The binder covered a surface of a Microbacteriaceae toxin formed by strands, their adjoining loops and part of a helix near the C-terminus, where apolar side chains lay among charged ones. The binder was a nanobody of 124 residues, numbered here sequentially along the chain rather than by an antibody scheme. None of the designs was made or assayed, and all structures and outcomes were computed.

Target sequence, possibly one domain of the toxin: MRTRWTDSADKHGIDHADTLHAIAHRRAFIAAYDPARVEGKPPADLFVGPTVDGTQMLEVLVHRYIPDAVEIFHVMELRSSTIERARKIIEQRRKEQE

Starting nanobody: EVQLVESGGGLVQPGGSLRLSCAASGRISSNGTLGWYRQAPGKGRELVAGILGGGSYTGYADSVKGRFTISRDNAKNTLYLQMNSLRPEDTAVYYCAFADADDFLFLGLGDDYWGQGTLVTVSS

Predicted starting complex, target first:
Amino acid sequence: MRTRWTDSADKHGIDHADTLHAIAHRRAFIAAYDPARVEGKPPADLFVGPTVDGTQMLEVLVHRYIPDAVEIFHVMELRSSTIERARKIIEQRRKEQE
Amino acid sequence: EVQLVESGGGLVQPGGSLRLSCAASGRISSNGTLGWYRQAPGKGRELVAGILGGGSYTGYADSVKGRFTISRDNAKNTLYLQMNSLRPEDTAVYYCAFADADDFLFLGLGDDYWGQGTLVTVSS
């Protein structure tokens, strides 16, 4: 898997190792958390997972480029607003499946 | 609760075509990730084509770009892979896969759903 980091991914000072750990040991994954805003780009996916030492939970937004590239463009400590939005998305998707 | 069944594999000559189908039993989220993977003998499983964002983005591995086309028929709940200009190196077991967008935090780990695979052999 090839990983690319945008300048915005570094804005909150999260170590790349902690970001990669959060993705690999993710506690949640939401495909298409945000729709694509730019033609030709995939939607943004959300990962939620711990730092290496397990002391923080991170929210990570990526674009997945098939077959093997990931662009990480947002990383910070998990916010309650992100948890609430993720919960609403999951609830709506389950309603559509029923 | 989602079951995936692949079909359409077989023996074909180089330059030939096959269309693989993946029928899903149960509902597939419009925002889930759908894809075709393949595994050649002695190699790891690789993603060759995928649909993200309910169809807003499709992508292909370089080795199949221009030759393979992924598509979905929502009414039939079926994923397709049209494979043209087949080469011996395309020989593999092909799997369809679905990754739901479920939140692992609240329901435990969500699972990718995989079919059992369909063999494609490209040989003269």

Initially, in CDR1, binder Arg27 hydrogen-bonded to the backbone of target Glu96 and Gln97, Asn31 lay against target Arg93, and Thr33 hydrogen-bonded to target Arg64. In CDR2, Leu52 contacted target Pro43, Arg64 and Ile66, and Tyr57 rested on target Pro42. Framework Leu47 and Ala61 met target Pro67, and CDR3 Asp100 hydrogen-bonded to target Gln97. Each candidate carried replacements in the binder and was compared with the reference, the best design up to that point.

The first candidate changed Ser30 to Arg in CDR1 and Ala101 to Pro in CDR3. The serine had grazed target Glu96, and the alanine target Phe29 and Ala31. The pair was predicted to improve binding and became the reference. Arg30 found no lasting partner, whereas Pro101 formed a main-chain hydrogen bond with target Ala31 and lay against target Arg93. Binder Phe104 also reached target Arg26. Proline may have stiffened the loop usefully, although its effect was not isolated.

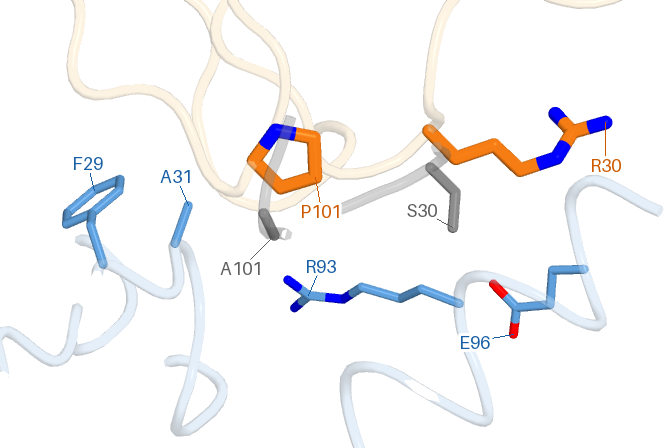
Ala101 to Pro and Ser30 to Arg near target Phe29, Ala31, Arg93 and Glu96, with old side chains gray, new ones orange and target residues blue. Only one of the repeated predictions is pictured each time, with dashes for its possible hydrogen bonds; only those that persist from model to model count as bonds in the text.

Ala99 to Glu altered a CDR3 residue with no persistent target contact. This candidate ranked worse and was dropped. It had no reliable pose, so contacts could not explain the result; in these surroundings the added charge may have been poorly compensated.

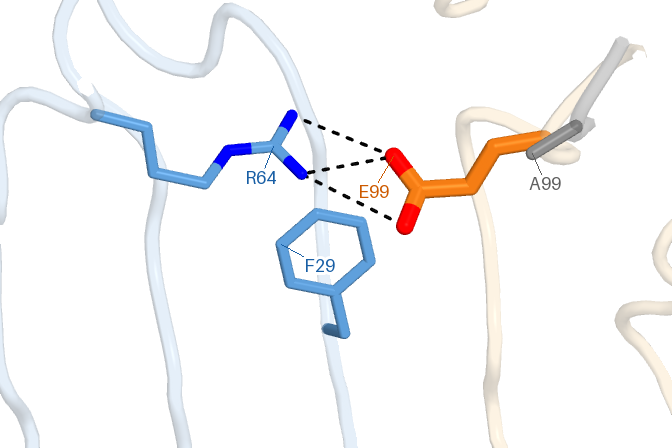
Ala99 to Glu with target Phe29 and Arg64.

Gly55 to Asn in CDR2 was combined with Asp103 to Tyr in CDR3. The glycine had no regular partner, and the aspartate only brushed target Phe29. Binding was predicted to be severely impaired, and the reference stood. No dependable pose emerged, leaving the cause unresolved.

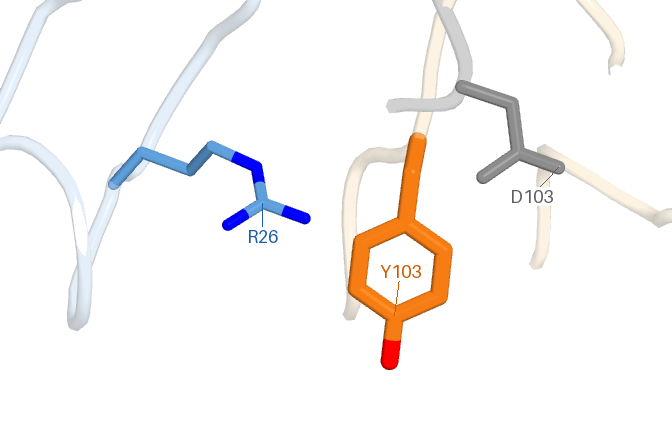
Asp103 to Tyr, overlaid on the earlier design's pose, with target Arg26.

Thr33 to Arg, which replaced the hydrogen-bond partner of target Arg64, was paired with Ala99 to Glu at the position still lacking contacts. Together they were predicted to stabilize the complex, and both were kept. The pose shifted, and Glu99 formed a salt bridge with target Arg64 and lay against target Phe29. Binder Asp102 and Phe104 reached target Ile90, and Asp103 bonded to the Phe29 backbone, while Phe104 left target Arg26 and Phe29. Arg33 sat near the like charge of target Arg64, ordinarily a penalty. Since Glu99 alone had ranked worse, Arg33 may have helped to position it or balance its charge.

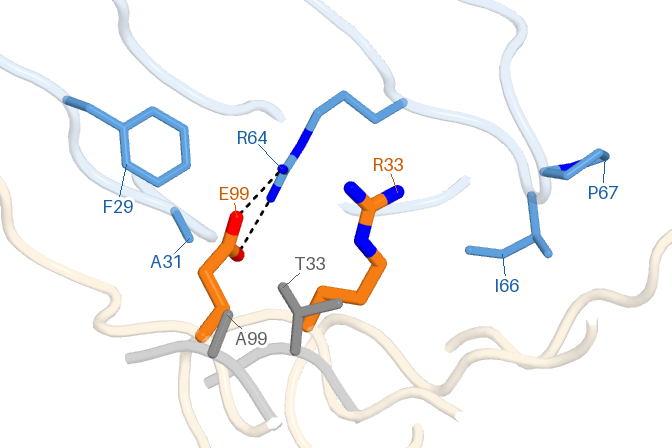
Thr33 to Arg and Ala99 to Glu among target Phe29, Ala31, Arg64, Ile66 and Pro67.

The next candidate carried Asn31 to Tyr, Asp100 to Ser and Asp102 to Ile. Asn31 had lain against target Arg93, Asp100 had skimmed target Phe29, and Asp102 had contacted target Ile90 while pairing with Arg93. It ranked better and became the reference. Tyr31 covered target Arg93 and Glu96 and hydrogen-bonded to the latter, which also gained a salt bridge from binder Arg30. Ile102 gave up the ion pair but offered target Ile90 an apolar neighbor, and Ser100 stayed peripheral. A closer fit to the helix was the likely benefit, with no single replacement shown to be responsible.

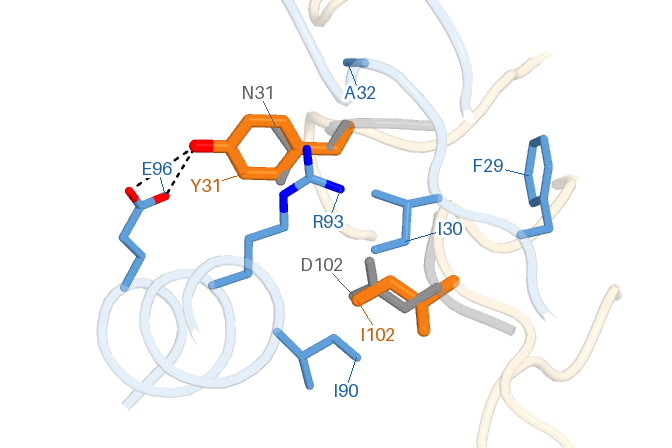
Asn31 to Tyr and Asp102 to Ile near target Ile90, Arg93 and Glu96.

Leu105 to Glu affected a CDR3 residue whose main chain bonded to that of target Arg27. Predicted binding was essentially unchanged, and the leucine stayed. Glu105 made only glancing contact with that arginine, so the complementary charge apparently went unused.

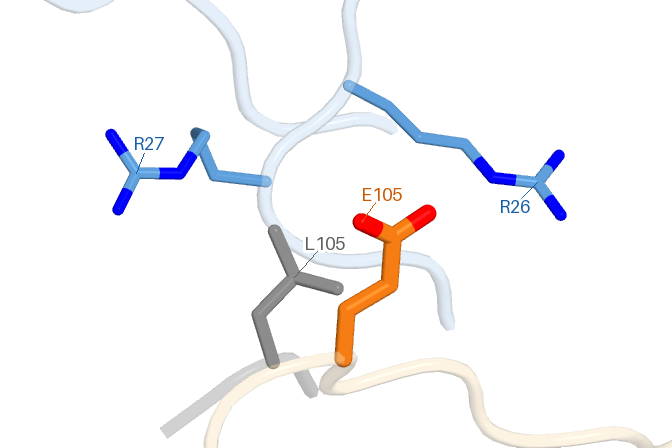
Leu105 to Glu beside target Arg26 and Arg27.

Tyr57 to Asp was tested with Asp103 to Arg. The tyrosine had rested on target Pro42 and Tyr65 and bonded to the Ile66 backbone; the aspartate had paired with target Arg26 and held target Phe29 by packing and a main-chain bond. The combination was predicted to destabilize the complex greatly and was discarded. Asp57 found a salt bridge with target Arg37 but lost the tyrosine's contacts, and Arg103 kept only the main-chain bond. Lost aromatic packing and a positive charge near target Arg26 were both plausible causes.

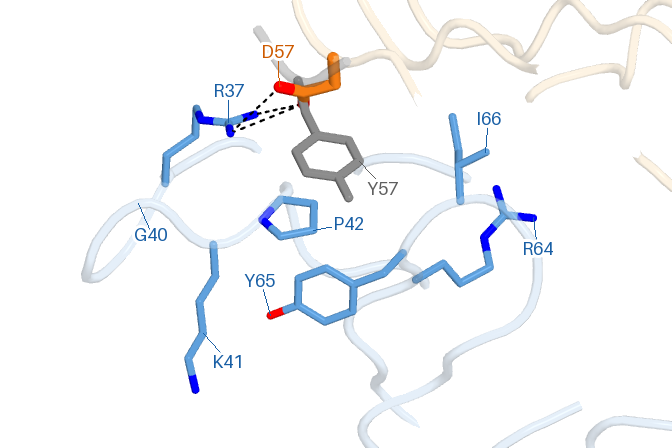
Tyr57 to Asp among target Arg37, Pro42, Tyr65 and Ile66.

Arg33 to Ile removed the positive charge lying close to target Arg64. The candidate ranked worse, and the arginine was retained. Ile33 packed against target Ile66, although binder Tyr57 lost contact with target Tyr65. Relieving the apparent repulsion thus brought no net benefit, consistent with Arg33 supporting binder Glu99.

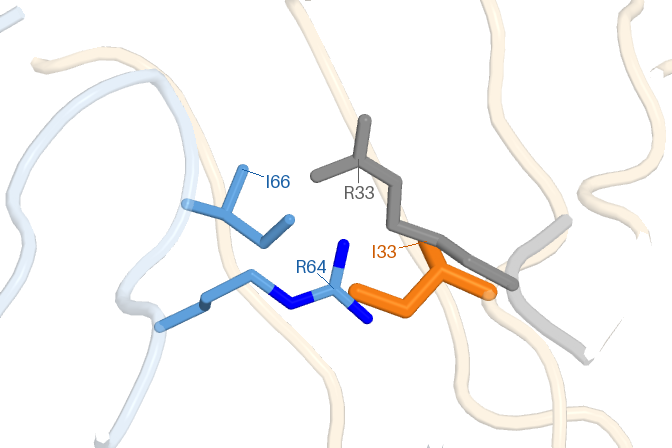
Arg33 to Ile with target Arg64 and Ile66.

Tyr57 to Lys, Glu99 to Met and Ser100 to Gly were introduced together. These residues had provided, respectively, the contacts with target Pro42, Tyr65 and Ile66, the salt bridge to target Arg64, and a light touch on target Phe29. A large impairment of binding was predicted, and none was kept. The pose was too uncertain to interpret, but losing both the ring and the acid probably contributed.

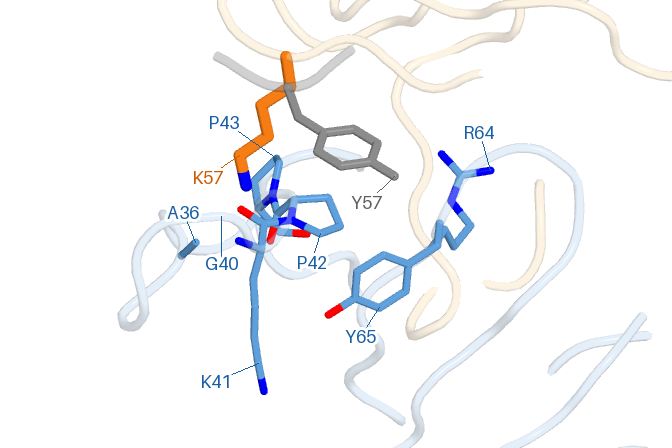
Tyr57 to Lys, overlaid on the earlier design's pose, near target Lys41, Pro42 and Tyr65.

Another candidate combined Tyr57 to Arg with Pro101 to Tyr and Phe104 to Trp. Tyr57 had the same partners as before, Pro101 bonded to the backbone of target Ala31, and Phe104 lay against target Ala28 and Ile90. It ranked far worse and was rejected. No reliable pose was obtained; the missing tyrosine or the added bulk in CDR3 could have been responsible.

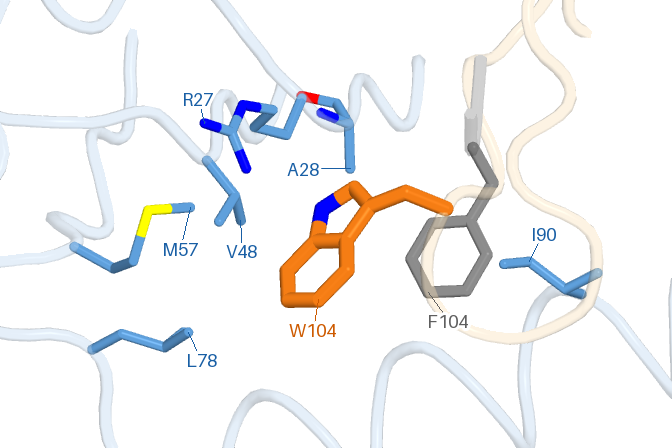
Phe104 to Trp near target Arg27, Ala28 and Ile90.

Tyr31 to Phe, Gly59 to Ser and Phe104 to Met followed. Tyr31 had covered target Arg93 and hydrogen-bonded to Glu96, Gly59 in CDR2 had grazed target Ile66, and Phe104 had contacted target Ala28 and Ile90. The set was predicted to destabilize the complex markedly, so the reference remained. Phenylalanine lacks the hydroxyl that could bond to target Glu96, but without a trustworthy pose the loss could not be assigned.

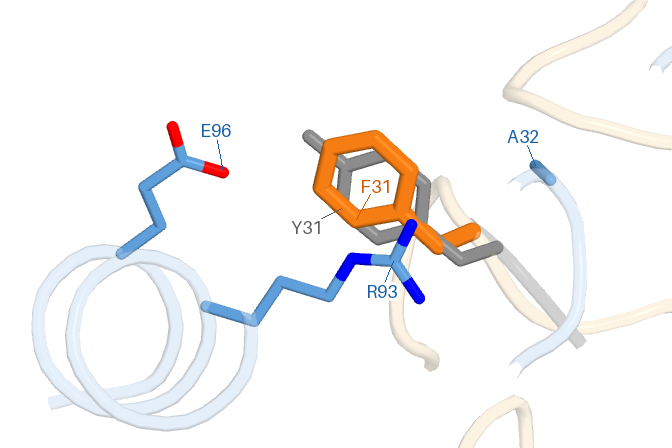
Tyr31 to Phe with target Ala32, Arg93 and Glu96.

Binder Arg27 to Trp was joined by Gly59 to Tyr and Asp103 to Leu. The arginine had bonded to the backbone of target Gln97, the glycine had skimmed target Ile66, and the aspartate had engaged target Arg26 and Phe29. This candidate ranked much worse and was set aside. Its pose was also undetermined. Crowding at position 59, where serine too had accompanied a large loss, was one possibility.

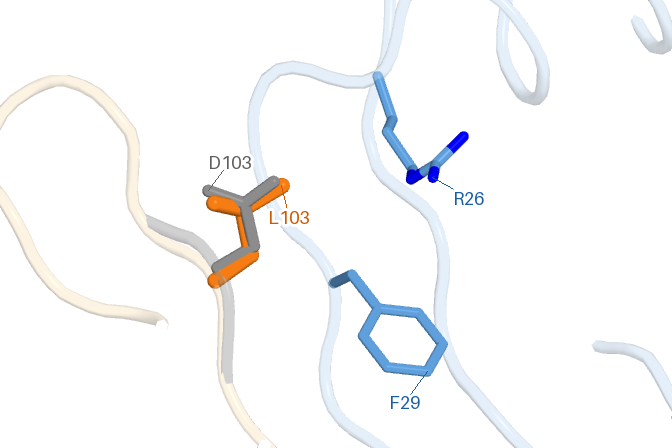
Asp103 to Leu with target Arg26 and Phe29.

Ser100 to Asn changed a CDR3 residue in only marginal contact with target Phe29. It was predicted to improve binding and was adopted. Asn100 remained just as marginal, but binder Tyr31 gained contact with target Ala32, Leu52 with target Pro42, and Glu99 with target Phe29, while binder Arg27 released target Gln97. The benefit was probably indirect, perhaps through the conformation of the loop.

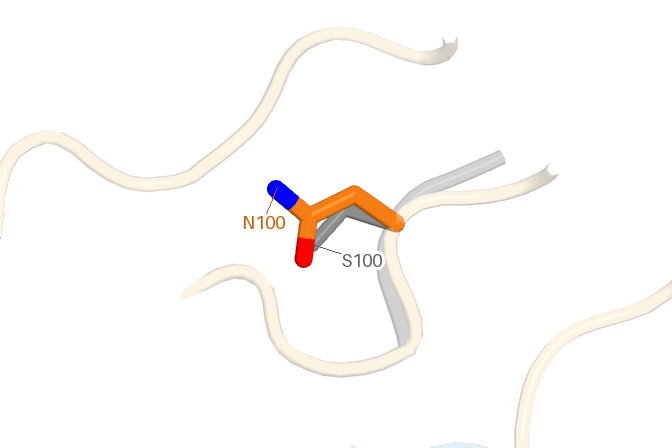
Ser100 to Asn, with no target residue near enough to be drawn.

Pro101 to Arg, Phe104 to Val and Leu105 to Asp all fell in CDR3. The proline had bonded to the backbone of target Ala31, the phenylalanine had rested on target Ala28, and the leucine had brushed target Arg27. Strong destabilization of the complex was predicted, and the candidate was discarded. Val104 contacted target Ala28 and Ile90, and Asp105 stayed peripheral. Arg101 lost the backbone bond and approached the like-charged target Arg26, making it the likeliest, though unproven, cause.

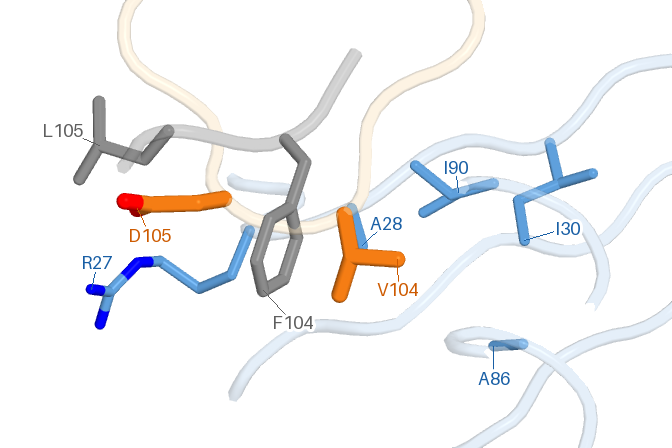
Phe104 to Val and Leu105 to Asp near target Arg27, Ala28 and Ile90.

Leu52 to Val, Asp103 to Tyr and Gly110 to Lys were then combined. Leu52 had lain on target Pro42 and Pro43, Asp103 had engaged target Arg26 and Phe29, and Gly110 in CDR3 had no stable partner. The candidate ranked about level with the reference, which was retained. Val52 kept only target Pro43, and Lys110 found no partner. Tyr103 spread across target Arg26 through Phe29 and preserved the main-chain bond, so its packing may have offset the lost salt bridge.

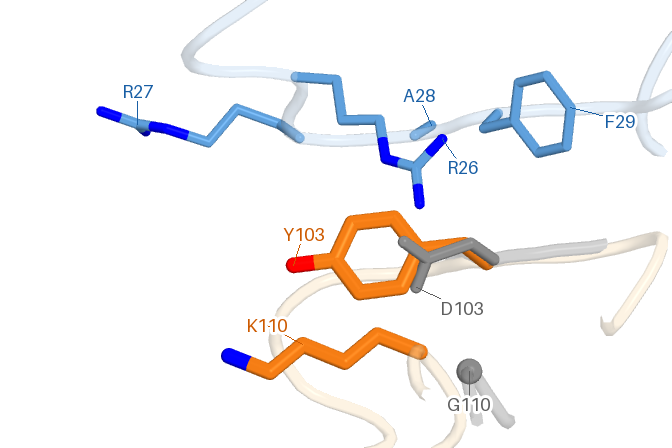
Asp103 to Tyr and Gly110 to Lys, with target Arg26 through Phe29.

Leu52 to Ala shortened the side chain resting on target Pro42 and Pro43. No appreciable change in binding was predicted, and it was not carried forward. Ala52 still reached target Pro43, suggesting that the leucine's extra bulk contributed little.

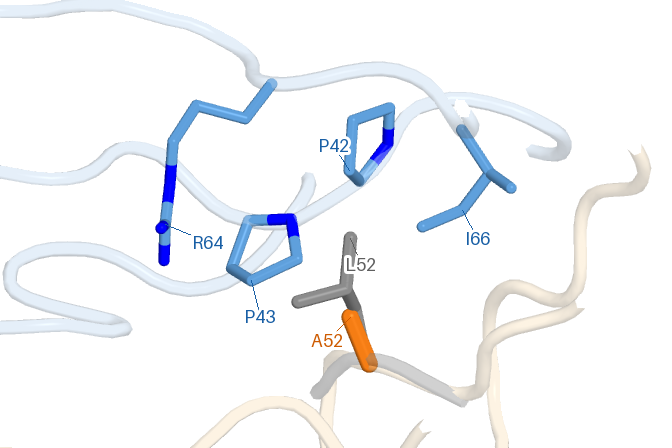
Leu52 to Ala with target Pro42, Pro43, Arg64 and Ile66.

Phe104 to Ile replaced the ring lying against target Ala28. This was predicted to stabilize the complex and gave a new reference. Ile104 contacted both target Ala28 and Ile90, and binder Arg27 moved its backbone-directed bond from target Glu96 to Gln97. A branched aliphatic side chain apparently suited this apolar spot. Valine had made the same contacts, but its companion replacements may have masked any benefit.

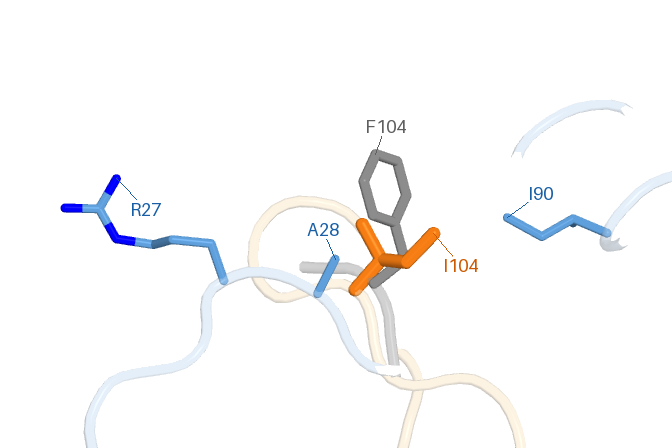
Phe104 to Ile with target Arg27, Ala28 and Ile90.

Ser29 to Asp and Arg33 to Lys in CDR1 accompanied Pro101 to Tyr. Ser29 had grazed target Gln97, Arg33 had lain on target Ile66 near Arg64, and Pro101 had bonded to target Ala31. The candidate ranked worse and was dropped. Asp29 paired with target Arg93, Lys33 stayed near target Arg64, and Tyr101 traded the backbone bond for contact with target Ile90. Binder Arg30 and Tyr31 both lost their bonds to target Glu96, and these losses probably outweighed the gains.

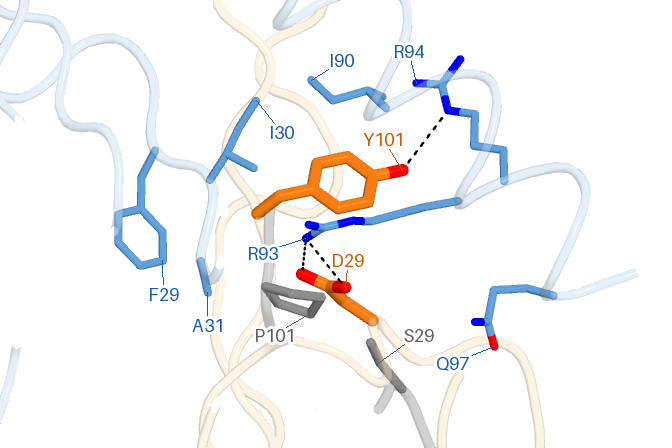
Pro101 to Tyr and Ser29 to Asp near target Ala31, Ile90, Arg93 and Gln97.

Gly55 to Asn, Asp103 to Tyr and Leu105 to Glu were tried together. Gly55 still lacked a partner, Asp103 engaged target Arg26 and Phe29, and Leu105 packed against target Arg27 and bonded to its backbone. The combination was predicted to improve binding and was kept. Tyr103 covered target Arg26 through Phe29, and Glu105 preserved the leucine's contacts while adding a salt bridge to target Arg27. Asn55 remained without a partner. All three had appeared in neutral or much worse candidates, so their value seemed to depend on one another or on the remodeled CDR3.

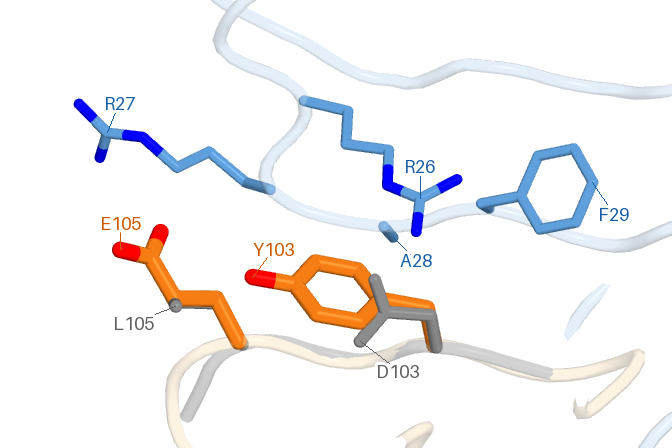
Asp103 to Tyr and Leu105 to Glu along target Arg26 through Phe29.

That candidate was the best overall, ranking far better than the starting nanobody, with a confidently predicted interface.

Final nanobody: EVQLVESGGGLVQPGGSLRLSCAASGRISRYGRLGWYRQAPGKGRELVAGILGGNSYTGYADSVKGRFTISRDNAKNTLYLQMNSLRPEDTAVYYCAFENPIYIEFLGLGDDYWGQGTLVTVSS

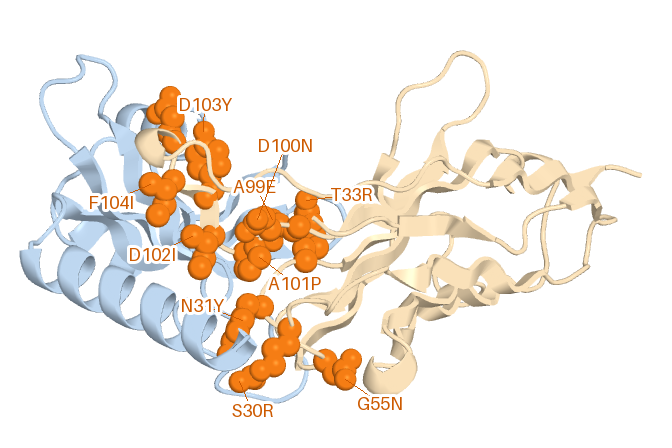
The whole final complex, with the target pale blue, the binder pale orange and side chains that differ from the start shown as orange spheres.

Overall, the predictions favored a CDR3 that followed target Arg26 through Ala31 with main-chain hydrogen bonds from Pro101, Tyr103 and Glu105. Once that loop was remodeled, an aromatic ring at binder position 103 and an acid at 105 suited this arginine-bearing stretch. Isoleucine was favored at 102, against target Ile90, and at 104, although the contacts of Ile104 were not evident in the final model. Asparagine was preferred to serine at 100. Target Arg64 was best met by binder Glu99 together with Arg33, and target Arg93 and Glu96 by binder Tyr31 and Arg30. Binder Tyr57 covered the target's Pro42 loop, Tyr65 and Ile66, with framework Leu47 and Ala61 against target Pro67, while position 52 tolerated smaller apolar residues.

The predictions argued against keeping Glu99 without Arg33. From combined replacements only, they also disfavored a charged residue at binder position 57, a bulky one at 101, any side chain at 59, and positive charge facing target Arg26.